The binder covered a surface of strands and adjoining loops on an S-protein homolog from Linum, where aromatic side chains lay among charged and polar ones. It was an antibody Fv, and its starting design touched this surface with both chains.

Target sequence: MAAVHKNLLPAVVLATALIVMAHPSTQKTIQITNKLSSKILIVHCGCQHVDLGGRTVEIDANYEWSFVPDTFGWSVFRCNLTVEDKRLSLVTFDKAKYHKELNFNYWVVYDDGVYGTDSIGIGERFIGGWK

Starting design: VH: EVQLQQSGPELVKPGASVKMSCKASGYTFTEFHMHWVKQKPGQGLEWIGYIRPYSGGTKYNEKFKGKATLTSDKSSSTAYMELSSLTSEDSAVYYCARGLPLYYWGQGTLVTVSA VL: DIVMTQSPATLSVTPGDRVSLSCRASQSISNNLHWYRQKSHESPRLLIKYATTLASGIPSRFSGSGSGSDFTLSINSVEPEDVGVYYCQNHQSTPLTFGSGTKLEIK

Here is the predicted structure of the unmutated complex.
Amino acid sequence: MAAVHKNLLPAVVLATALIVMAHPSTQKTIQITNKLSSKILIVHCGCQHVDLGGRTVEIDANYEWSFVPDTFGWSVFRCNLTVEDKRLSLVTFDKAKYHKELNFNYWVVYDDGVYGTDSIGIGERFIGGWK
Amino acid sequence: EVQLQQSGPELVKPGASVKMSCKASGYTFTEFHMHWVKQKPGQGLEWIGYIRPYSGGTKYNEKFKGKATLTSDKSSSTAYMELSSLTSEDSAVYYCARGLPLYYWGQGTLVTVSA
Amino acid sequence: DIVMTQSPATLSVTPGDRVSLSCRASQSISNNLHWYRQKSHESPRLLIKYATTLASGIPSRFSGSGSGSDFTLSINSVEPEDVGVYYCQNHQSTPLTFGSGTKLEIK
């Protein structure tokens, strides 16, 4: 499995952390957007073989990465979302379940929780609230 | 089939208030935001704000703070907008729309402010 | 506030023409751009979501392109029912702003 960092890598140094050699039609992108009213969002995502590290996402900013799913079952990305002392753990991609046919998988964070878009024309749907 | 049924047209006097409704059906009301959009006759679209029915939380375009108040009632799957201190500048069609993106729109409520 | 600038304001075409409508954001909005069409006396209708994705039930003659600050809606063969006003909408940040619209007319 390979992933490409985007929007989280403003410095040239981080742009080379993950190098993806992939045909565009097989590449998947996961995007997380901060739509909180007044707080920054801290995101820590990874899968079995890749830790993307902790990132801050400012209001109205997004964090995204791209990768090619593989056949080993390693194509499950999990993210820990933190807003001050509130936390939520989210599976943002699962090759067997979510968004496997789509090039983009969008997740949007609002004050009351996380909304996901399945991108088939339904729009942003409530997934779950903060704990 | 998703439907957003808005309340009928309103003819009101300057200085009054009006409260209009948007009844949702065909989906789970608390799963999606409800947006409100203003369109003056012959003009473009202007976003007013949204309500998140799950929590009752709202977000407003700064231009409409103090003018518009958004509420909802989960038990009736209905969103409401109240416009206060009406002037002729408030004469418009007001849409509710389920977002984002704004995929389903109500038919609009015409508000006419006339002395 | 993000200003959405649409051009041209009016576009008069013959059925079968290929047309392109332009939308420019005053700052980068990534792919957070939606296109709507409003026919006379009707509510707006979503055509394109996230710059390039065709909304459900929209004919394949419509397409969207662009990212960042410059976006294009294309109709590869205009039909008479395509008459209306086309709006782009910023989804990047609040306030959610619309362009002033492009009116499409048939000669």

All structures and binding outcomes described here were computed, not measured. Binder residues carry the prefix H: (heavy) or L: (light), and target residues have no prefix. Numbering is sequential along each chain and follows no antibody scheme. Each mutant was built from and compared with the working design, meaning the best design up to that point.

## Mutant 1

Together, H:T30N, H:Y50F and H:P101L were predicted to be detrimental to binding. Position H:30 lost a glancing contact with Phe126, and H:Phe50 only grazed Tyr110, against which the tyrosine had packed. In CDR-H3, H:Leu101 rested on Ile122, whereas the proline had brushed Gly123. The neighbouring H:Leu100 still hydrogen-bonded to Glu124, but no longer backbone to backbone. The loop may have been disturbed, although no single mutation could be blamed.

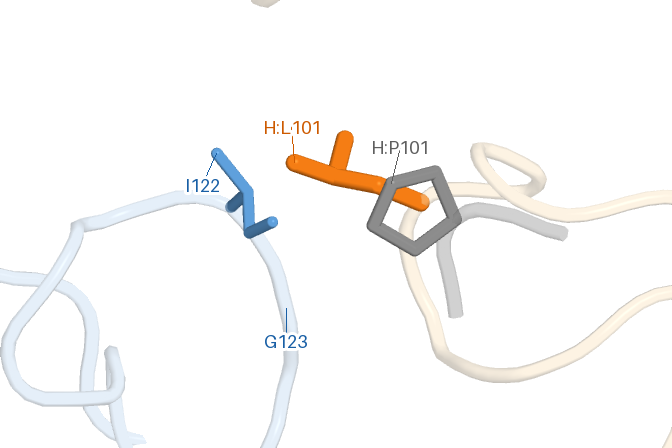
H:P101L beside Ile122 and Gly123, with the old side chain in gray, the new one in orange and target residues in blue. In every panel, a dashed line is a polar contact in that particular model; the text counts only contacts that most of the models share.

## Mutant 2

For L:H91Q, the modelled result was a gain in binding over the working design. In CDR-L3, the histidine had hydrogen-bonded to Glu124. Glutamine preserved that bond and added one from its backbone to Lys35. The more flexible amide may have satisfied the carboxylate while letting the loop settle against the target. This mutant became the working design.

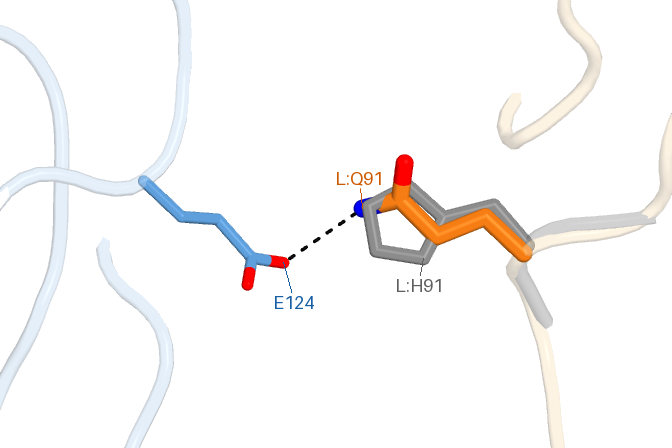
L:H91Q beside Glu124, with the old binder superposed on the new pose.

## Mutant 3

With L:Q92M, the predicted hold on the target was looser. The backbone of this CDR-L3 residue still bonded to Lys35, but the side-chain hydrogen bond to the backbone of Asp60 disappeared. Methionine is similar in size to glutamine but cannot donate such a bond, which probably explained the loss.

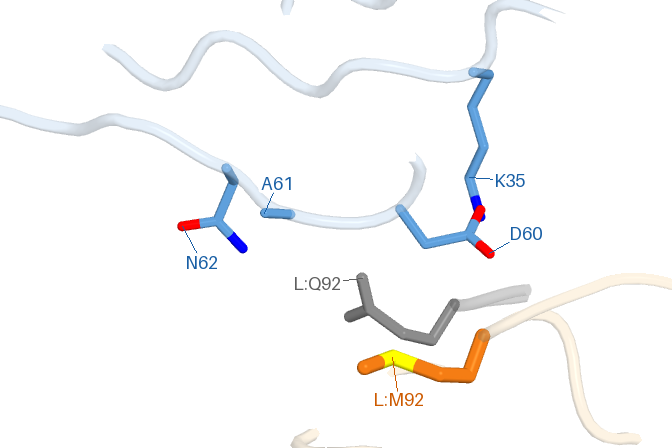
L:Q92M with Lys35, Asp60, Ala61 and Asn62.

## Mutant 4

The mutant bearing H:R52K, H:G99V and L:Y50S showed a large loss in computed affinity. In CDR-H2, H:Lys52 kept the salt bridge to Asp112 but packed against Tyr115 in place of Tyr110. H:Val99 pressed on Glu124, which glycine had scarcely reached. In CDR-L2, L:Ser50 gave up the tyrosine's packing with Tyr106, Ile122 and Gly123 for faint contact with Asp118 and Ser119. The binder shifted and lost the backbone pairing of H:Leu100 with Glu124, and new contacts with Asp118 and Ile120 evidently did not compensate.

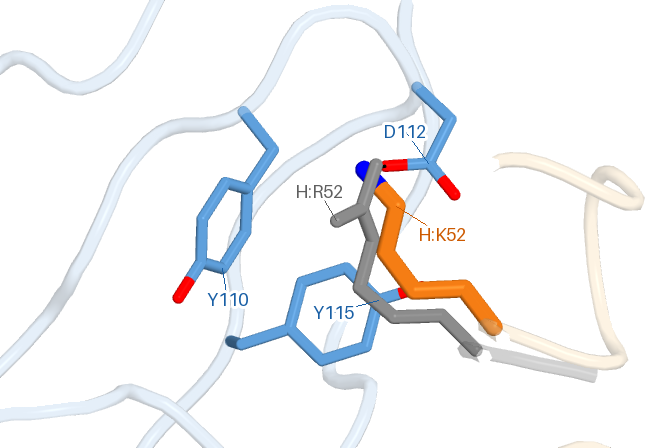
H:R52K with Tyr110, Asp112 and Tyr115, with the old binder superposed on the new pose.

## Mutant 5

Carrying H:Y50N, H:Y54S and L:Y50I, the modelled complex appeared far less stable than the working design. H:Tyr50 had lain against Tyr110, H:Tyr54 against Asp112 and Phe126, and L:Tyr50 against Tyr106, Ile122 and Gly123. Each ring gave way to a smaller side chain. The binder could not be placed reliably, so its new contacts and the cause of the loss remained unknown.

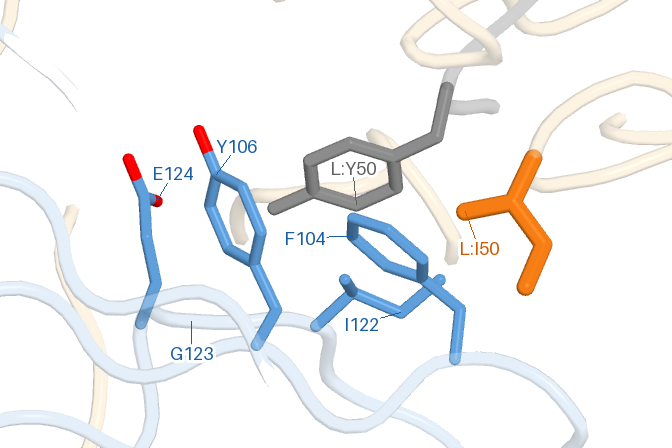
L:Y50I with Phe104, Tyr106 and Ile122 to Glu124.

## Mutant 6

In the prediction, H:H33Y, H:L100P and L:N32H appeared strongly detrimental to binding. H:His33 had packed against Tyr110 and Tyr115 and hydrogen-bonded to the latter. H:Leu100 had held Glu124 through packing and backbone pairing, while L:Asn32 had only skimmed Gln31 and Asn62. No dependable pose emerged, so crowding by the larger tyrosine or backbone restriction by proline remained conjecture.

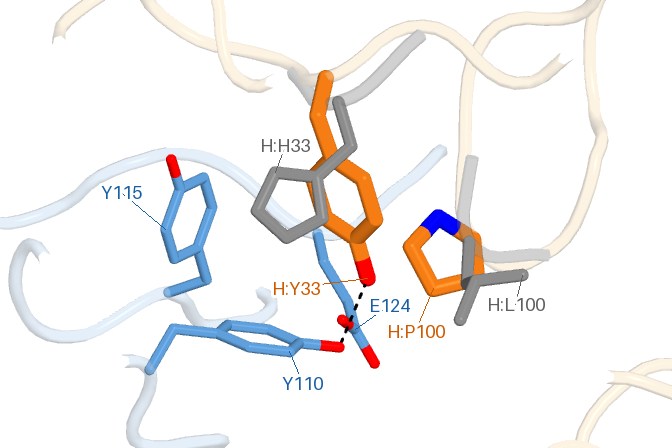
H:H33Y and H:L100P with Tyr110, Tyr115 and Glu124.

## Mutant 7

When binding was computed for H:L100D, the result was a large loss relative to the working design. Aspartate retained the leucine's packing and backbone bond with Glu124 and added a hydrogen bond to Tyr110, while H:His33 lost its bond to Tyr115. The new carboxylate, however, lay close to that of Glu124. Repulsion between like charges probably outweighed the added bond.

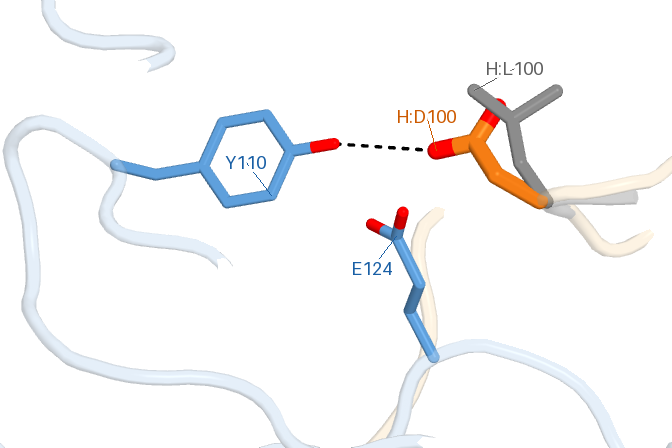
H:L100D beside Tyr110 and Glu124.

## Mutant 8

The predicted effect of H:E31R was a looser hold on the target. In CDR-H1, the glutamate had formed a salt bridge with Arg125. Arginine kept the packing there and the backbone pairing with Phe126, and it added a side-chain bond to the Phe126 backbone. The salt bridge was gone, however, which suggested that complementary charge mattered more than the extra bond.

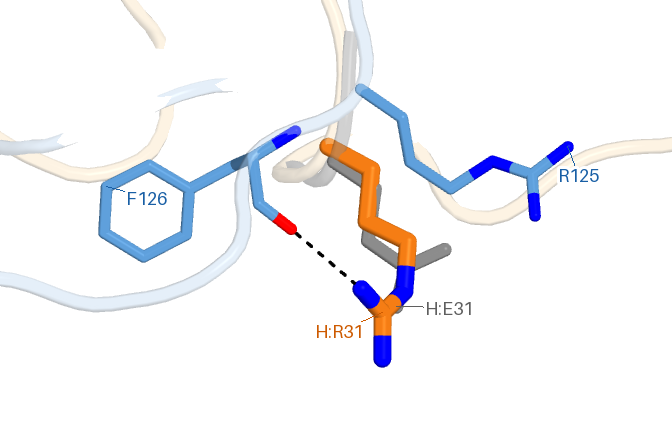
H:E31R beside Arg125 and Phe126.

## Mutant 9

The combination of H:G57A, H:L100P and L:Q91H gave a large loss in predicted affinity. Position H:57 made no lasting target contact before or after. H:Pro100 kept the leucine's contacts with Glu124, and the restored L:His91 bonded to Lys35 and Glu124 as glutamine had. The contacts did not explain the outcome, although undoing the favorable L:H91Q mutation may have contributed.

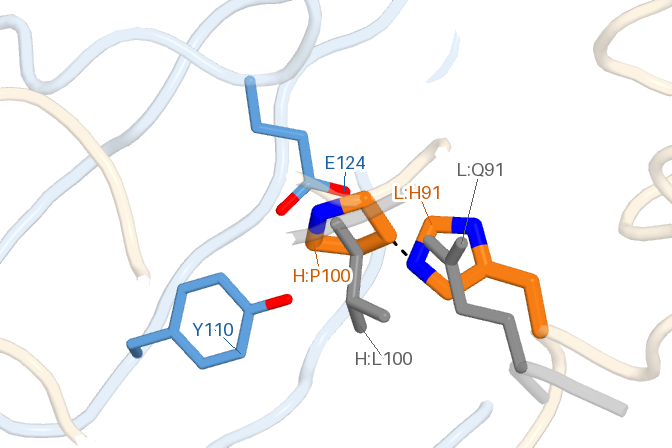
H:L100P and L:Q91H with Tyr110 and Glu124.

## Mutant 10

With L:S28V, L:Y50R and L:S93M, the complex was predicted to be less stable than the working design. Position L:28 stayed off the target, and L:Met93 packed against Asp60 as serine had. L:Arg50 retained contact with Tyr106 but not with Ile122 or Gly123. A flexible, charged side chain may have covered this patch less well than a ring, although that mutation was not tested alone.

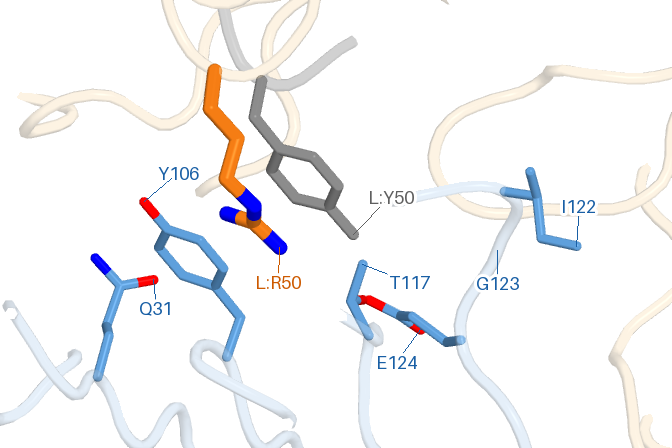
L:Y50R with nearby target residues, including Tyr106, Ile122 and Gly123.

## Mutant 11

Jointly, H:Y50D, H:Y54G and L:S28K were predicted to be beneficial to binding. None of the new residues made a persistent target contact. The packing of H:Tyr50 with Tyr110 and of H:Tyr54 with Asp112 and Phe126 was lost, as was the bond from H:His33 to Tyr115. In exchange, H:Arg52 reached Tyr115, and H:Lys59 lay against Lys35 and bonded to its backbone. Removing the rings may have let CDR-H2 settle differently, but no mutation could be credited individually. All three were carried forward in the working design.

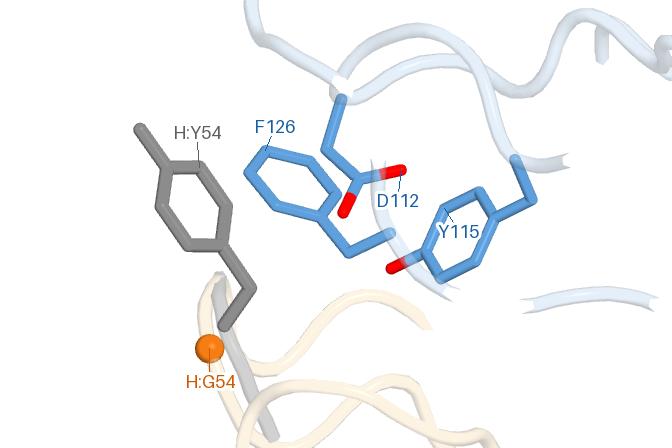
H:Y54G with Asp112, Tyr115 and Phe126.

## Mutant 12

Modelled binding of H:G99Y fell far below that of the working design. The tyrosine packed against Glu124, which glycine had hardly touched, but the light chain lost ground. L:Ser30 no longer bonded to Gln31, L:Tyr50 left Ile122, and the framework residue L:Lys49 moved its hydrogen bond from the backbone of Ile122 to that of Gly121. Bulk in CDR-H3 probably displaced the neighbouring light-chain contacts.

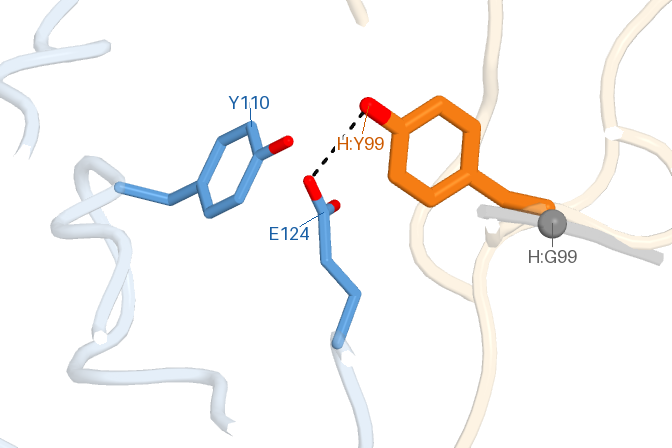
H:G99Y beside Tyr110 and Glu124.

## Mutant 13

After H:L100R, L:S30G and L:N32K, the expected hold on the target was much looser. H:Arg100 kept the contacts with Glu124 and bonded to Tyr110, but formed no salt bridge. In CDR-L1, L:Gly30 lost the serine's bond to Gln31, whereas L:Lys32 preserved the asparagine's. Elsewhere, H:Ser55 lost its bond to Asp112, and H:Lys59 let go of Lys35. These scattered losses may have added up, but could not be assigned to one mutation.

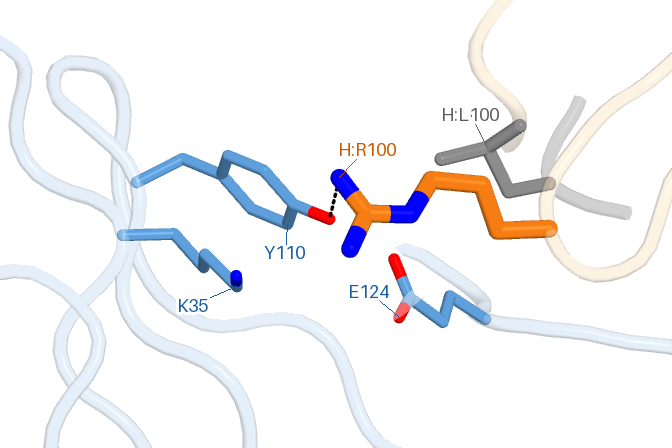
H:L100R with Lys35, Tyr110 and Glu124.

## Mutant 14

The L:S30R mutant showed a large drop in computed affinity. Arginine traded the serine's hydrogen bond to Gln31 for a salt bridge with Glu64, and H:Arg98 gained a bond to the Ile122 backbone. Meanwhile, H:Ser55 lost its bond to Asp112, and H:Lys59 its packing with Lys35 and Tyr110. Accommodating the long side chain may have unseated CDR-H2 across the interface.

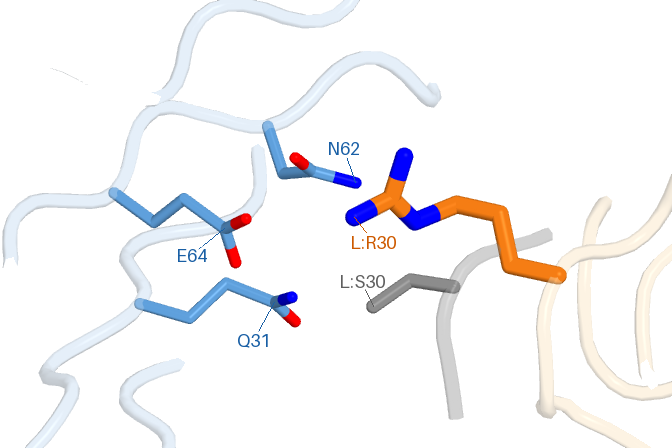
L:S30R with Gln31, Asn62 and Glu64.

## Mutant 15

Carrying H:G99Q, the modelled complex appeared less stable than the working design. Glutamine rested on Gly123, whereas glycine had grazed Glu124. As with tyrosine at this position, L:Ser30 lost its bond to Gln31, L:Lys49 its bond to Ile122, and L:Tyr50 its packing with Ile122. The repeated pattern suggested that there was little room for a side chain.

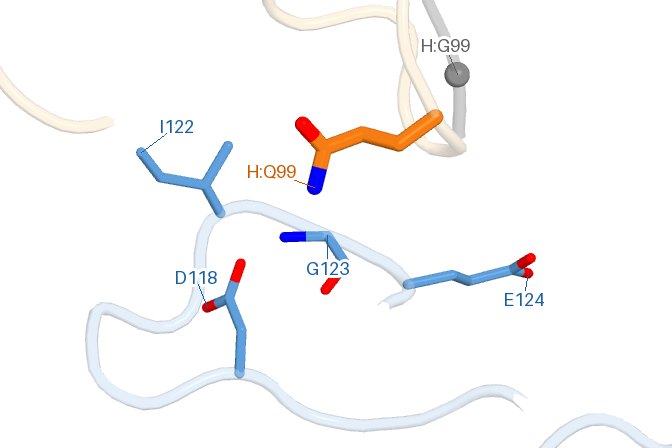
H:G99Q with Asp118 and Ile122 to Glu124.

## Mutant 16

In combination, H:E31L, H:R52F and L:Y50F were predicted to be highly detrimental to binding. The first two removed the charges that had paired with Arg125 and Asp112, respectively. The third took the hydroxyl from the ring lying on Tyr106, Ile122 and Gly123. Loss of the salt bridges was a plausible cause, but the pose was too uncertain to confirm it.

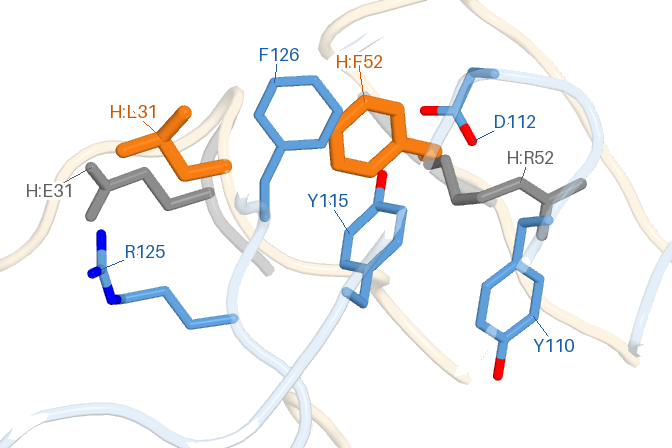
H:E31L and H:R52F with Tyr110, Asp112, Tyr115, Arg125 and Phe126, with the mutant superposed on the earlier design's pose.

## Final design

The best design was mutant 11, which carried H:Y50D, H:Y54G, L:S28K and the earlier L:H91Q. It was predicted to bind far better than the starting design, and its interface was modelled with confidence.

Final sequence: VH: EVQLQQSGPELVKPGASVKMSCKASGYTFTEFHMHWVKQKPGQGLEWIGDIRPGSGGTKYNEKFKGKATLTSDKSSSTAYMELSSLTSEDSAVYYCARGLPLYYWGQGTLVTVSA VL: DIVMTQSPATLSVTPGDRVSLSCRASQKISNNLHWYRQKSHESPRLLIKYATTLASGIPSRFSGSGSGSDFTLSINSVEPEDVGVYYCQNQQSTPLTFGSGTKLEIK

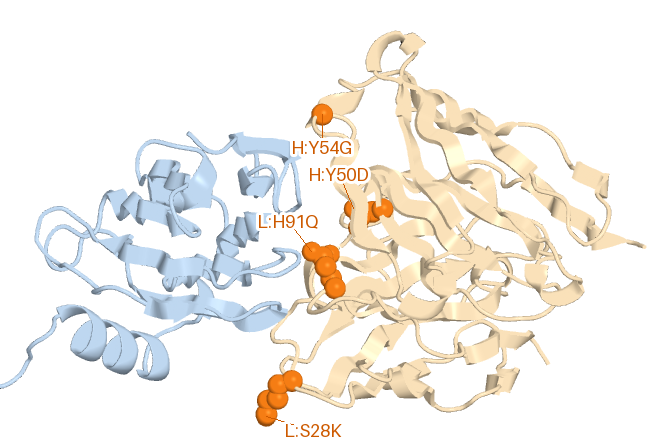
The final complex, with the target in pale blue, the binder in pale orange and side chains that differ from the start as orange spheres.

## What the predictions favored

On the heavy chain, the predictions favored complementary charges, with H:Glu31 facing Arg125 and H:Arg52 facing Asp112. H:His33 and H:Arg52 covered Tyr110 and Tyr115, supported by H:Ser55 at Asp112 and H:Lys59 at Lys35. Near Glu124, the preferred residues were glycine at H:99 and an uncharged leucine at H:100, paired with the target backbone. The tyrosines at H:50 and H:54 were dispensable, at least in the combination retained.

On the light chain, the predictions favored a tyrosine at L:50 over Tyr106, Ile122 and Gly123. They also favored neutral hydrogen-bonding side chains: L:Ser30 for Gln31, L:Gln91 for Glu124 and Tyr106, and L:Gln92 for Asn62 and the Asp60 backbone.

Single mutations argued against bulk at H:99, a negative charge at H:100, arginine at H:31 or L:30, and a nonpolar replacement at L:92. Proline or arginine at H:100 and replacements of H:Arg52 or L:Tyr50 also fared poorly, but were tried only alongside other mutations. A new hydrogen bond or salt bridge did not by itself improve predicted binding, and its value appeared to depend on what the rest of the interface gave up.